The target was a protein adenylyltransferase from Methanocorpusculaceae, or possibly one domain of it.

Its sequence: MSIRQTVLETLEHEYPYLQERFGLVQLRLFGSVSRGEDSEESDIDLLYIFKPEYETYQNLFALHEYLTELFGRKVDLVSEEWSGERFLSVVLQDAVTCSAGGMA

The site combined an aromatic helical face with a neighboring strand, and we began with a 90-residue minibinder lying across both.

The starting binder: MSDSFIRKIRRNVPGLTLEELRRIVEKHIDFFRKIVRQMAKPGASREDAREFMRLFIDGFKQEYGLNDDEVEELRRFAERIIEEIFREHQ

The predicted pose of the binder on its target:
Amino acid sequence: MSIRQTVLETLEHEYPYLQERFGLVQLRLFGSVSRGEDSEESDIDLLYIFKPEYETYQNLFALHEYLTELFGRKVDLVSEEWSGERFLSVVLQDAVTCSAGGMA
Amino acid sequence: MSDSFIRKIRRNVPGLTLEELRRIVEKHIDFFRKIVRQMAKPGASREDAREFMRLFIDGFKQEYGLNDDEVEELRRFAERIIEEIFREHQ
Repeated sequence: MSIRQTVLETLEHEYPYLQERFGLVQLRLFGSVSRGEDSEESDIDLLYIFKPEYETYQNLFALHEYLTELFGRKVDLVSEEWSGERFLSVVLQDAVTCSAGGMA
Repeated sequence: MSDSFIRKIRRNVPGLTLEELRRIVEKHIDFFRKIVRQMAKPGASREDAREFMRLFIDGFKQEYGLNDDEVEELRRFAERIIEEIFREHQ
């Protein structure tokens, strides 16, 4: 009973707003949900990059609160810029990248 | 964070009750802990966490109009959180 497809559809519909409101350069779904291996207790794992002018505590907190409400479950936001190369090489294998007009 | 701190900063958000403000502040502190835990890996530098703490303090100062004493009180509290978490993961 994976939520993968629901999460992808929601992100696809929301991404233009998320990009405009929160200044996202990049947002990617990763982890168990991106692989369709999630359980009812799984968090939604997302990698983010903000435009430099949006790199504030208030923006990160606001994004977290918005996505938590949107999905009705815990969201883990991970900075792509602060992540190590080994971690990224593993998670990006199955990550799904948001873009205007679709998911890739 | 102490009740004294919550009462002091309430002066700038008079539309909130003390309990409403306490819950909001608790959400921020929980979120701060969550982010610092993500940063705390074996061999990780506390400096990245302190950079995030500076953003956290600046955001709180802007939102609640903190004076210098309140900024320092929040900074000391956030610093203790960083030390506790890094000690657990080191």

On the target, the helical face presented Y57, Q58, L60, F61, H64 and E65, the strand ran from V75 to V78, and W82 sat in a helix beyond. The binder met them with its second and third helices. All the structures and binding effects here were predicted by computation, and none was measured. Each step mutated the incumbent, meaning the best binder up to that point.

## Step 1: Aromatics in and out

We began with F31W+D48E+F56L+G59F. In helix 2, F31 lay against target Y57, L60, F61 and H64. In helix 3, D48 touched target W82, F56 touched target Y57, and G59 grazed target Q58.

The calculation strongly disfavored this variant, and could not place it reliably on the target. The added bulk at 31 or 59 may have crowded the helical face.

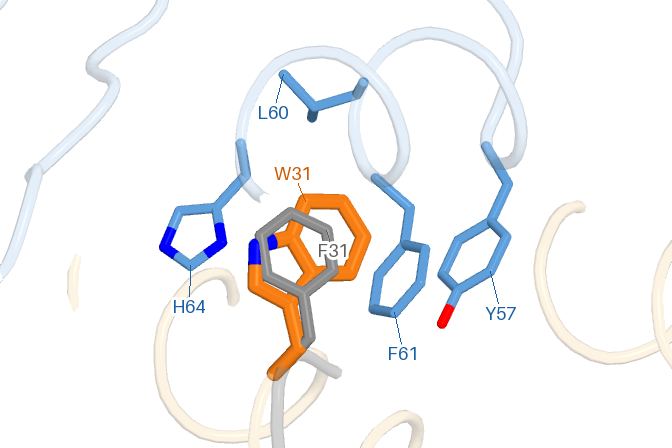
F31W beside target Y57, L60, F61 and H64, with the old side chain gray, the new one orange and target residues blue. Here and below, any dashes link polar atoms that lie close in one sampled model; the text counts only contacts that most of the models share.

## Step 2: Shorter side chains on helix 3

F56T+Q62D replaced the ring resting on target Y57 and the glutamine hydrogen-bonded to target Q58.

It ranked far worse. T56 still touched Y57, and binder Q38 picked up a hydrogen bond to target D76, but D62 held no lasting contact. Aspartate was perhaps too short to reach Q58.

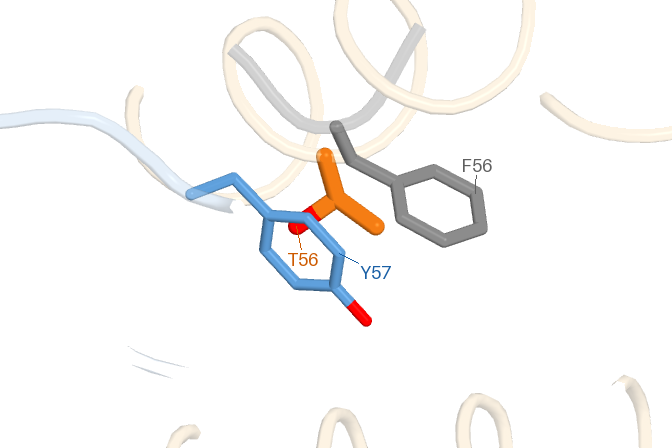
F56T next to target Y57.

## Step 3: Trading acid and amide

D48N+Q62E removed a negative charge from the residue against target W82 and added one to the residue hydrogen-bonded to target Q58.

The modelled interaction got stronger, and this became the incumbent. E62 kept its bond, while N48 added one to the backbone of W82, whose side of the site now also met binder F52 and L55. Asparagine can donate a hydrogen bond where charged aspartate cannot, a plausible advantage, although either mutation could have contributed.

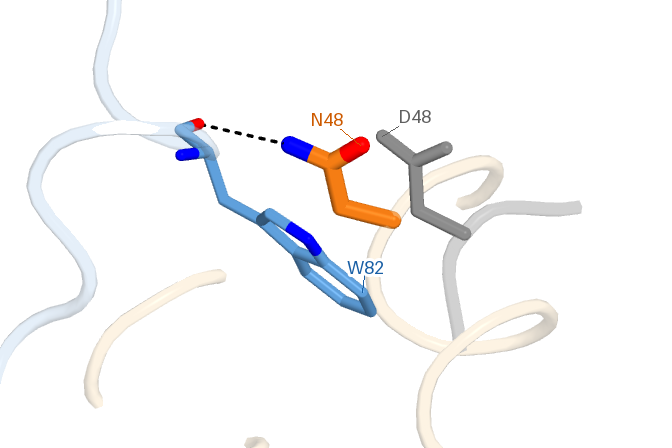
D48N next to target W82.

## Step 4: A hydroxyl and a sulfur

Next came F31Y+F56M. Both phenylalanines had leaned on target Y57, and F31 also met target L60, F61 and H64.

The pair was heavily disfavored. Both replacements kept the same partners, and the backbone of binder G59 even gained a hydrogen bond to target Q58, so the contacts left the drop unexplained.

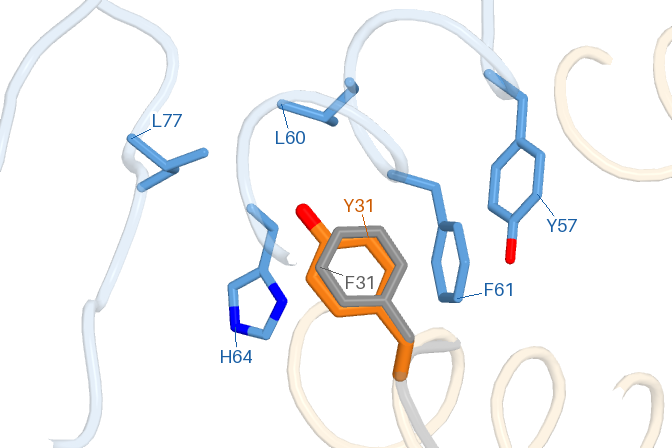
F31Y among target Y57, L60, F61, H64 and L77.

## Step 5: Facing the strand

In K34H+Q38L+F56T+A78L, the first two mutations faced the target's strand. K34 had hydrogen-bonded to target H64 and the V75 backbone and formed a salt bridge with D76, while Q38 only brushed the strand. F56 lay on target Y57, and A78, in helix 4, had no regular partner.

This ranked better, and all four were carried forward. H34 kept the V75 bond and stayed against D76, though it gave up the salt bridge and the H64 bond. L38 settled against D76, binder I35 reached target L60, T56 stayed on Y57, and L78 remained unengaged. Closer packing along helix 2 may have outweighed the lost polar contacts. Notice that F56T, part of the loss in step 2, was tolerable in this company.

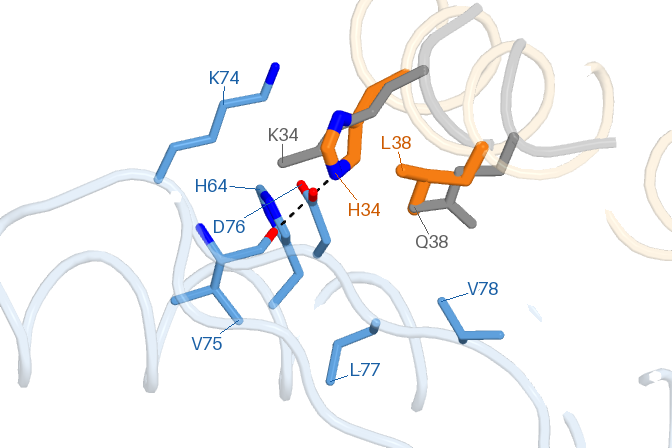
K34H+Q38L beside target H64 and residues K74 to V78.

## Step 6: Redistributing bulk

F31T+F52W shrank the ring on the target's helical face and enlarged the one touching target Y57, L60 and W82.

The variant ranked far below the incumbent, with no dependable bound arrangement. Threonine probably left a hollow that a larger ring at 52 could not fill, or the tryptophan may itself have clashed.

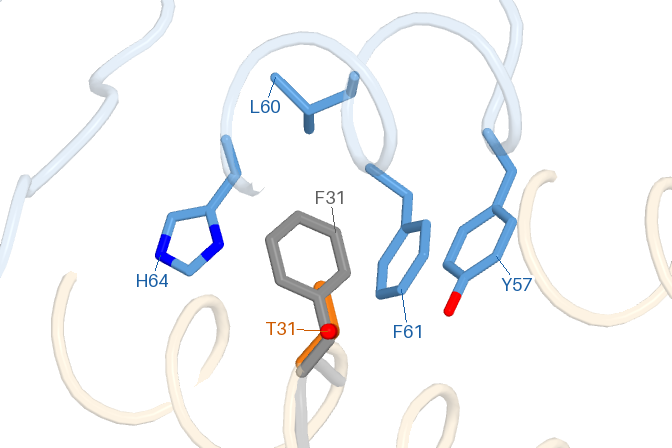
F31T laid onto the earlier design's pose, with target Y57, L60, F61 and H64.

## Step 7: Across both helices

Then we had E26R+I35T+N48D+T56V. E26 had no consistent partner, I35 touched target L60, N48 packed against target W82 and bonded to its backbone, and T56 met target Y57.

The modelled interaction got much weaker. R26 stayed unengaged and V56 kept Y57, but T35 lost L60 and D48 hardly reached W82. Binder H34 also lost its bond to target V75, although binder P42 found target F87. The loosening at 35 and 48 seemed the likeliest cause.

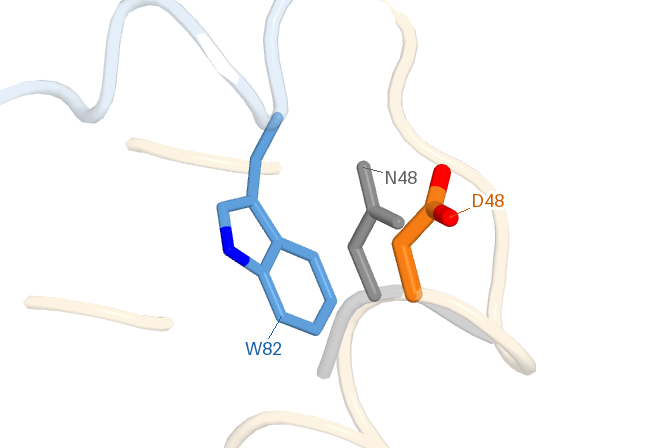
N48D beside target W82.

## Step 8: Rearranging charges

K27R+N48D+T56L+E62Q changed the lysine that lay on target F61 and paired with target E65. It also replaced N48 at target W82, T56 at target Y57, and E62, then only skimming target Q58.

The calculation disfavored it by a wide margin. R27 kept the salt bridge but left F61, and D48 touched W82 without the backbone bond. Positions 56 and 62 kept their partners. New contacts from binder P42 to target S83, G84 and F87 apparently could not compensate. N48D had now appeared in two large losses, suggesting that an acid suited this spot poorly.

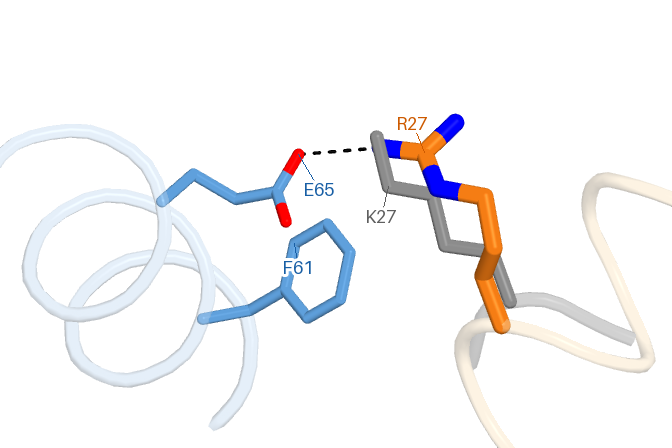
K27R with target F61 and E65.

## Step 9: Trimming two side chains

H28T+E51G replaced a histidine that hydrogen-bonded to target Y57 and packed against both it and F61, along with a glutamate lying on target W82.

This ranked worse. T28 retained packing and a backbone hydrogen bond with Y57, but lost the side-chain bond and F61. G51 scarcely met W82, and binder H34 let go of target V75. The smaller residues probably left the target's rings less well covered.

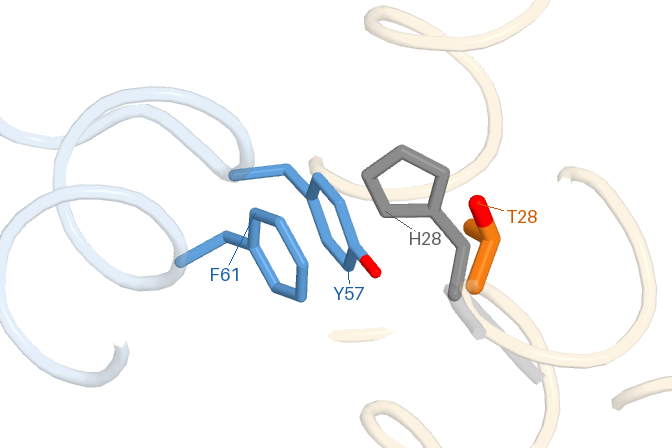
H28T with target Y57 and F61.

## Step 10: Serine and aspartate

With F31S+E51D, the ring facing target Y57, L60, F61 and H64 became a small polar group, and the acid against target W82 was shortened.

It was strongly disfavored, and no trustworthy placement emerged. As in step 6, removing the ring plausibly emptied the middle of the interface, though again a second mutation came with it.

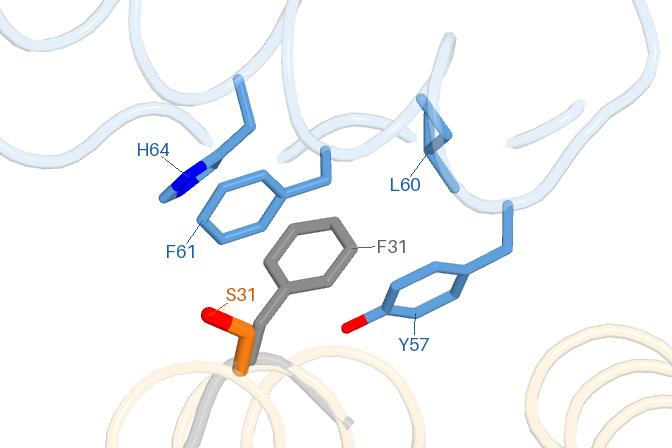
F31S laid onto the earlier design's pose, with target Y57, L60, F61 and H64.

## Step 11: Positions 41 and 42

K41L+P42A altered the end of helix 2, where K41 grazed target D76 and P42 had no stable contact.

The calculation favored the pair, giving us a new incumbent. A42 packed against target F87 and made a backbone-to-backbone hydrogen bond with target G84. L41 brushed F87 and binder L38 reached target V78, while binder N48 lost its bond to target W82. Replacing a rigid proline may have let the helix end settle, although proline had managed similar contacts in step 8, and L41 may have helped too.

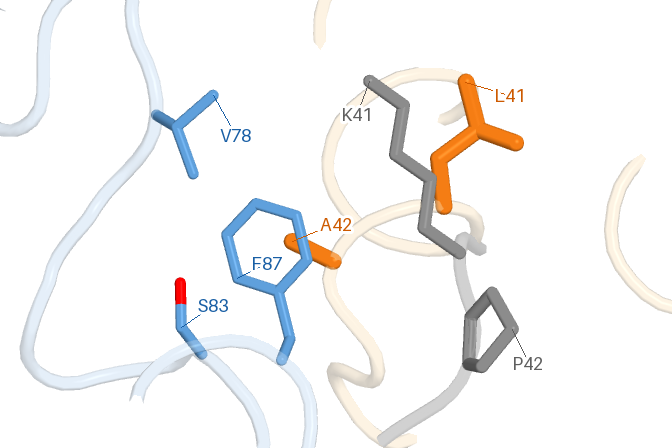
K41L+P42A with target V78, S83 and F87, the old binder laid onto the new pose.

## Step 12: Arginine and valine

L38R+A44V changed the leucine on target D76 and V78, and a loop alanine against target W82.

The ranking hardly moved, so the incumbent stayed. R38 formed a salt bridge with D76 but lost V78, and V44 remained on W82. The charge pair may simply have offset the lost packing.

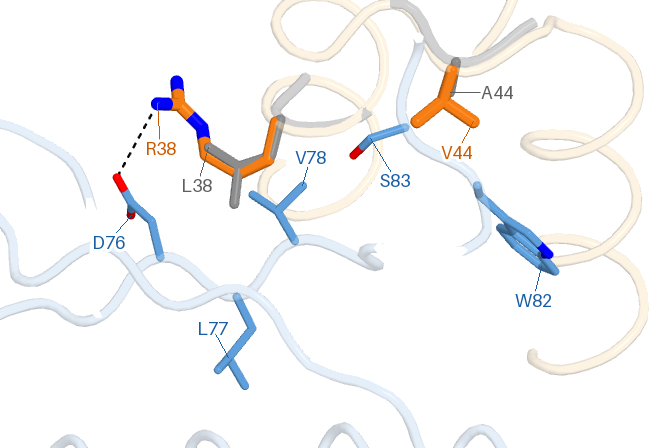
L38R+A44V with target D76, L77, V78, W82 and S83.

## Step 13: The middle of helix 3

L55M+G59D involved two marginal residues. L55 had lightly touched target E55, Y57 and W82, and G59 had just reached target Q58.

The calculation had no real preference, and neither mutation was kept. M55 packed against the target's E55 and T56, while D59 met target Y57 and bonded to the Q58 backbone. The cost of stripping water from aspartate may have cancelled the added contacts.

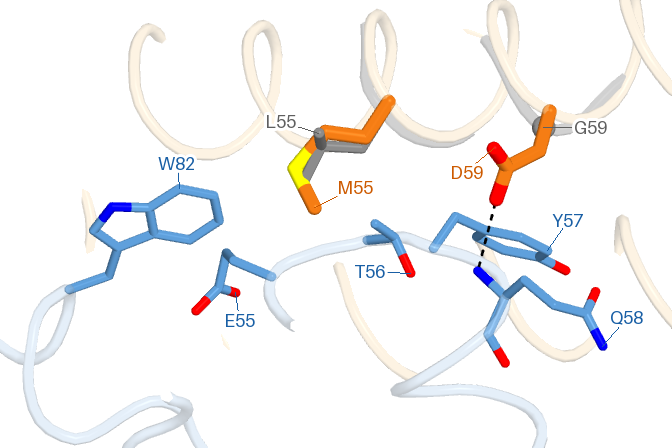
L55M+G59D with target E55, T56, Y57, Q58 and W82.

## Step 14: Methionine and phenylalanine

In K27M+L41F, the lysine had rested on target F61 and paired with target E65, and the leucine had grazed target F87.

The modelled interaction was about as strong as before, leaving the incumbent in place. M27 kept F61 without the salt bridge, and F41 packed against F87. A loss and a gain may have balanced, or neither mattered much.

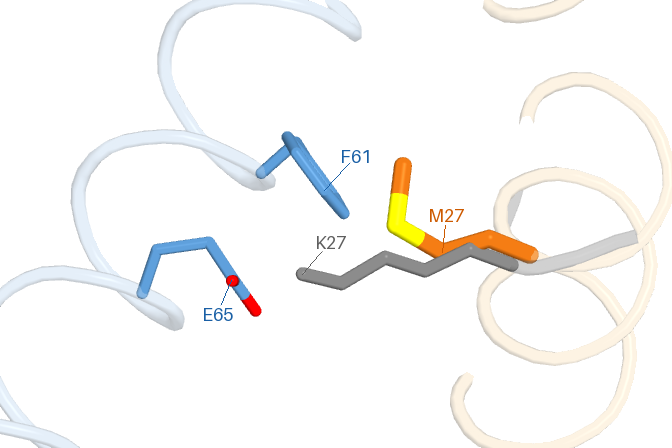
K27M with target F61 and E65.

## Step 15: Along helix 2

K27M+H28N+F31H+L38M replaced three residues that together covered target Y57, L60, F61, H64 and E65, plus the leucine on target D76 and V78.

It ranked far worse. H31 and M38 kept their predecessors' partners, and N28 still bonded to Y57, but N28 lost F61, and M27 only skimmed it and made no salt bridge. Thinner coverage of F61 and a more polar ring at 31 were plausible causes.

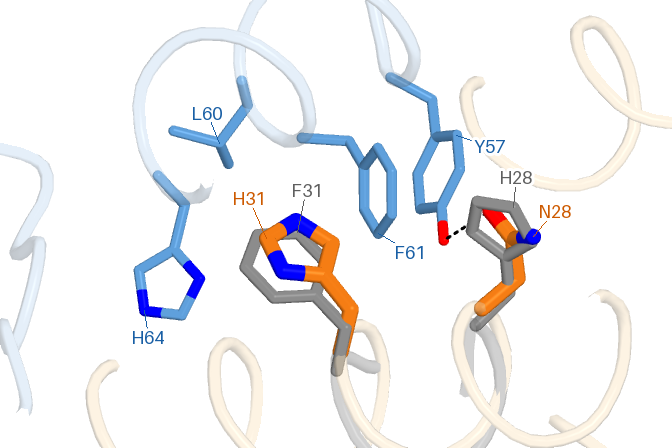
H28N+F31H against target Y57, L60, F61 and H64.

## Step 16: Two histidines and more

Next was H28L+H34V+L38K+N48Y. H28 had bonded to target Y57 and touched F61, H34 had bonded to target D76, L38 lay on the strand, and N48 met target W82.

The modelled interaction weakened sharply. L28 kept its packing but bonded to Y57 only through its backbone, and V34 lost touch with the target. K38 added a salt bridge to D76, and Y48 stayed on W82. Losing the histidines' side-chain hydrogen bonds may have cost more than the charge pair returned.

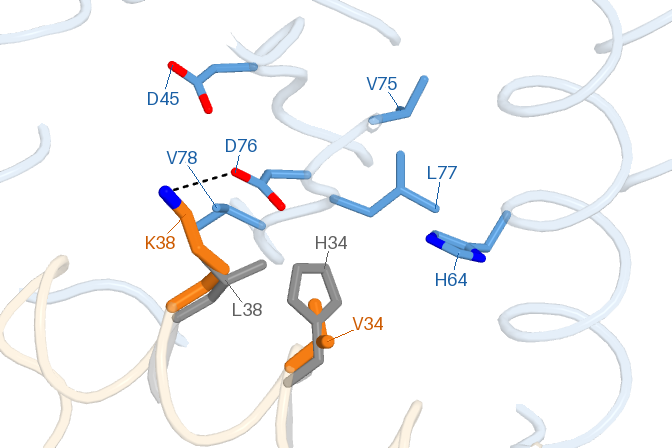
H34V+L38K with target D45, H64 and V75 to V78.

## Step 17: Flexible chains for rings

H28M+F31Q replaced two rings that shared target Y57 and F61, with F31 also reaching target L60 and H64.

The calculation strongly disfavored it. M28 made only glancing contact, and Q31 retained F61 alone. Binder K27 came off F61 as binder F52 moved onto it. Flexible chains probably could not reproduce the rings' fit.

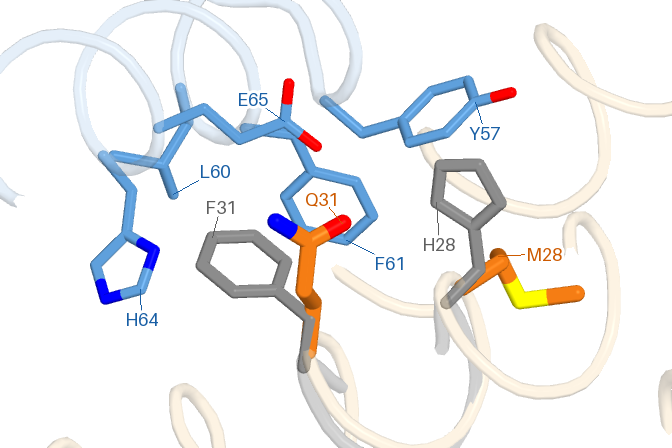
H28M+F31Q with target Y57, L60, F61, H64 and E65.

## Step 18: Rings at 38 and 42

L38W+A42H enlarged the leucine on target D76 and V78, and the alanine that touched target F87 and bonded to target G84.

This ranked much worse. W38 spread onto target F30 and F87, and H42 kept F87, but the G84 bond disappeared and binder I35 left target L60. The extra bulk may have levered helix 2 out of position.

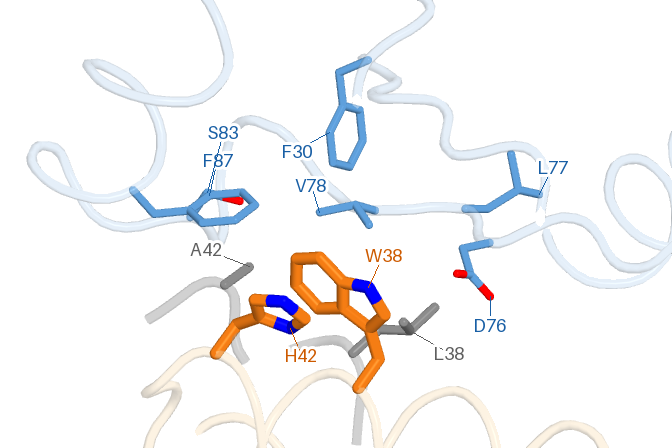
L38W+A42H with target F30, D76, V78 and F87.

## What the predictions favored

The best design was the incumbent from step 11, carrying K34H+Q38L+K41L+P42A+D48N+F56T+Q62E+A78L. It ranked far better than the start, and its interface was predicted with confidence.

Its sequence: MSDSFIRKIRRNVPGLTLEELRRIVEKHIDFFRHIVRLMALAGASRENAREFMRLTIDGFKEEYGLNDDEVEELRRFLERIIEEIFREHQ

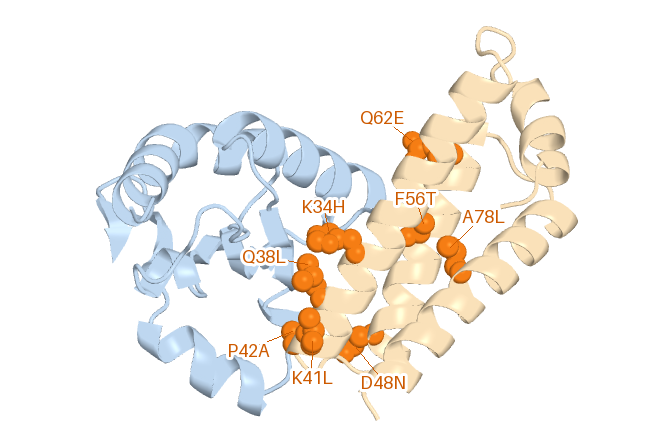
The whole final complex, with the target pale blue, the binder pale orange and side chains that differ from the start as orange spheres.

So what did this target want? Mutations always came in groups, so the lessons for single positions are inferences. Above all, the predictions favored phenylalanine at binder position 31, against target Y57, L60, F61 and H64. Every variant that replaced it ranked far worse. Around it, they favored binder H28, offering both a ring and a hydrogen bond, and hydrophobic I35 and F52. At the rim, binder K27 spanned target F61 and E65, a small threonine sufficed at 56, and binder E62 reached target Q58.

Along the target's strand, the predictions favored a hydrogen-bonding residue at binder position 34 and leucine at 38, with arginine apparently tolerated there. Beyond it, they favored a small alanine at 42 beside target G84 and F87, and a neutral amide at 48, which joined binder M39, A44, E51 and F52 around target W82. They disfavored designs with aspartate at 48 or 62, or with bulky rings at both 38 and 42, and extra salt bridges to target D76 brought no evident predicted gain.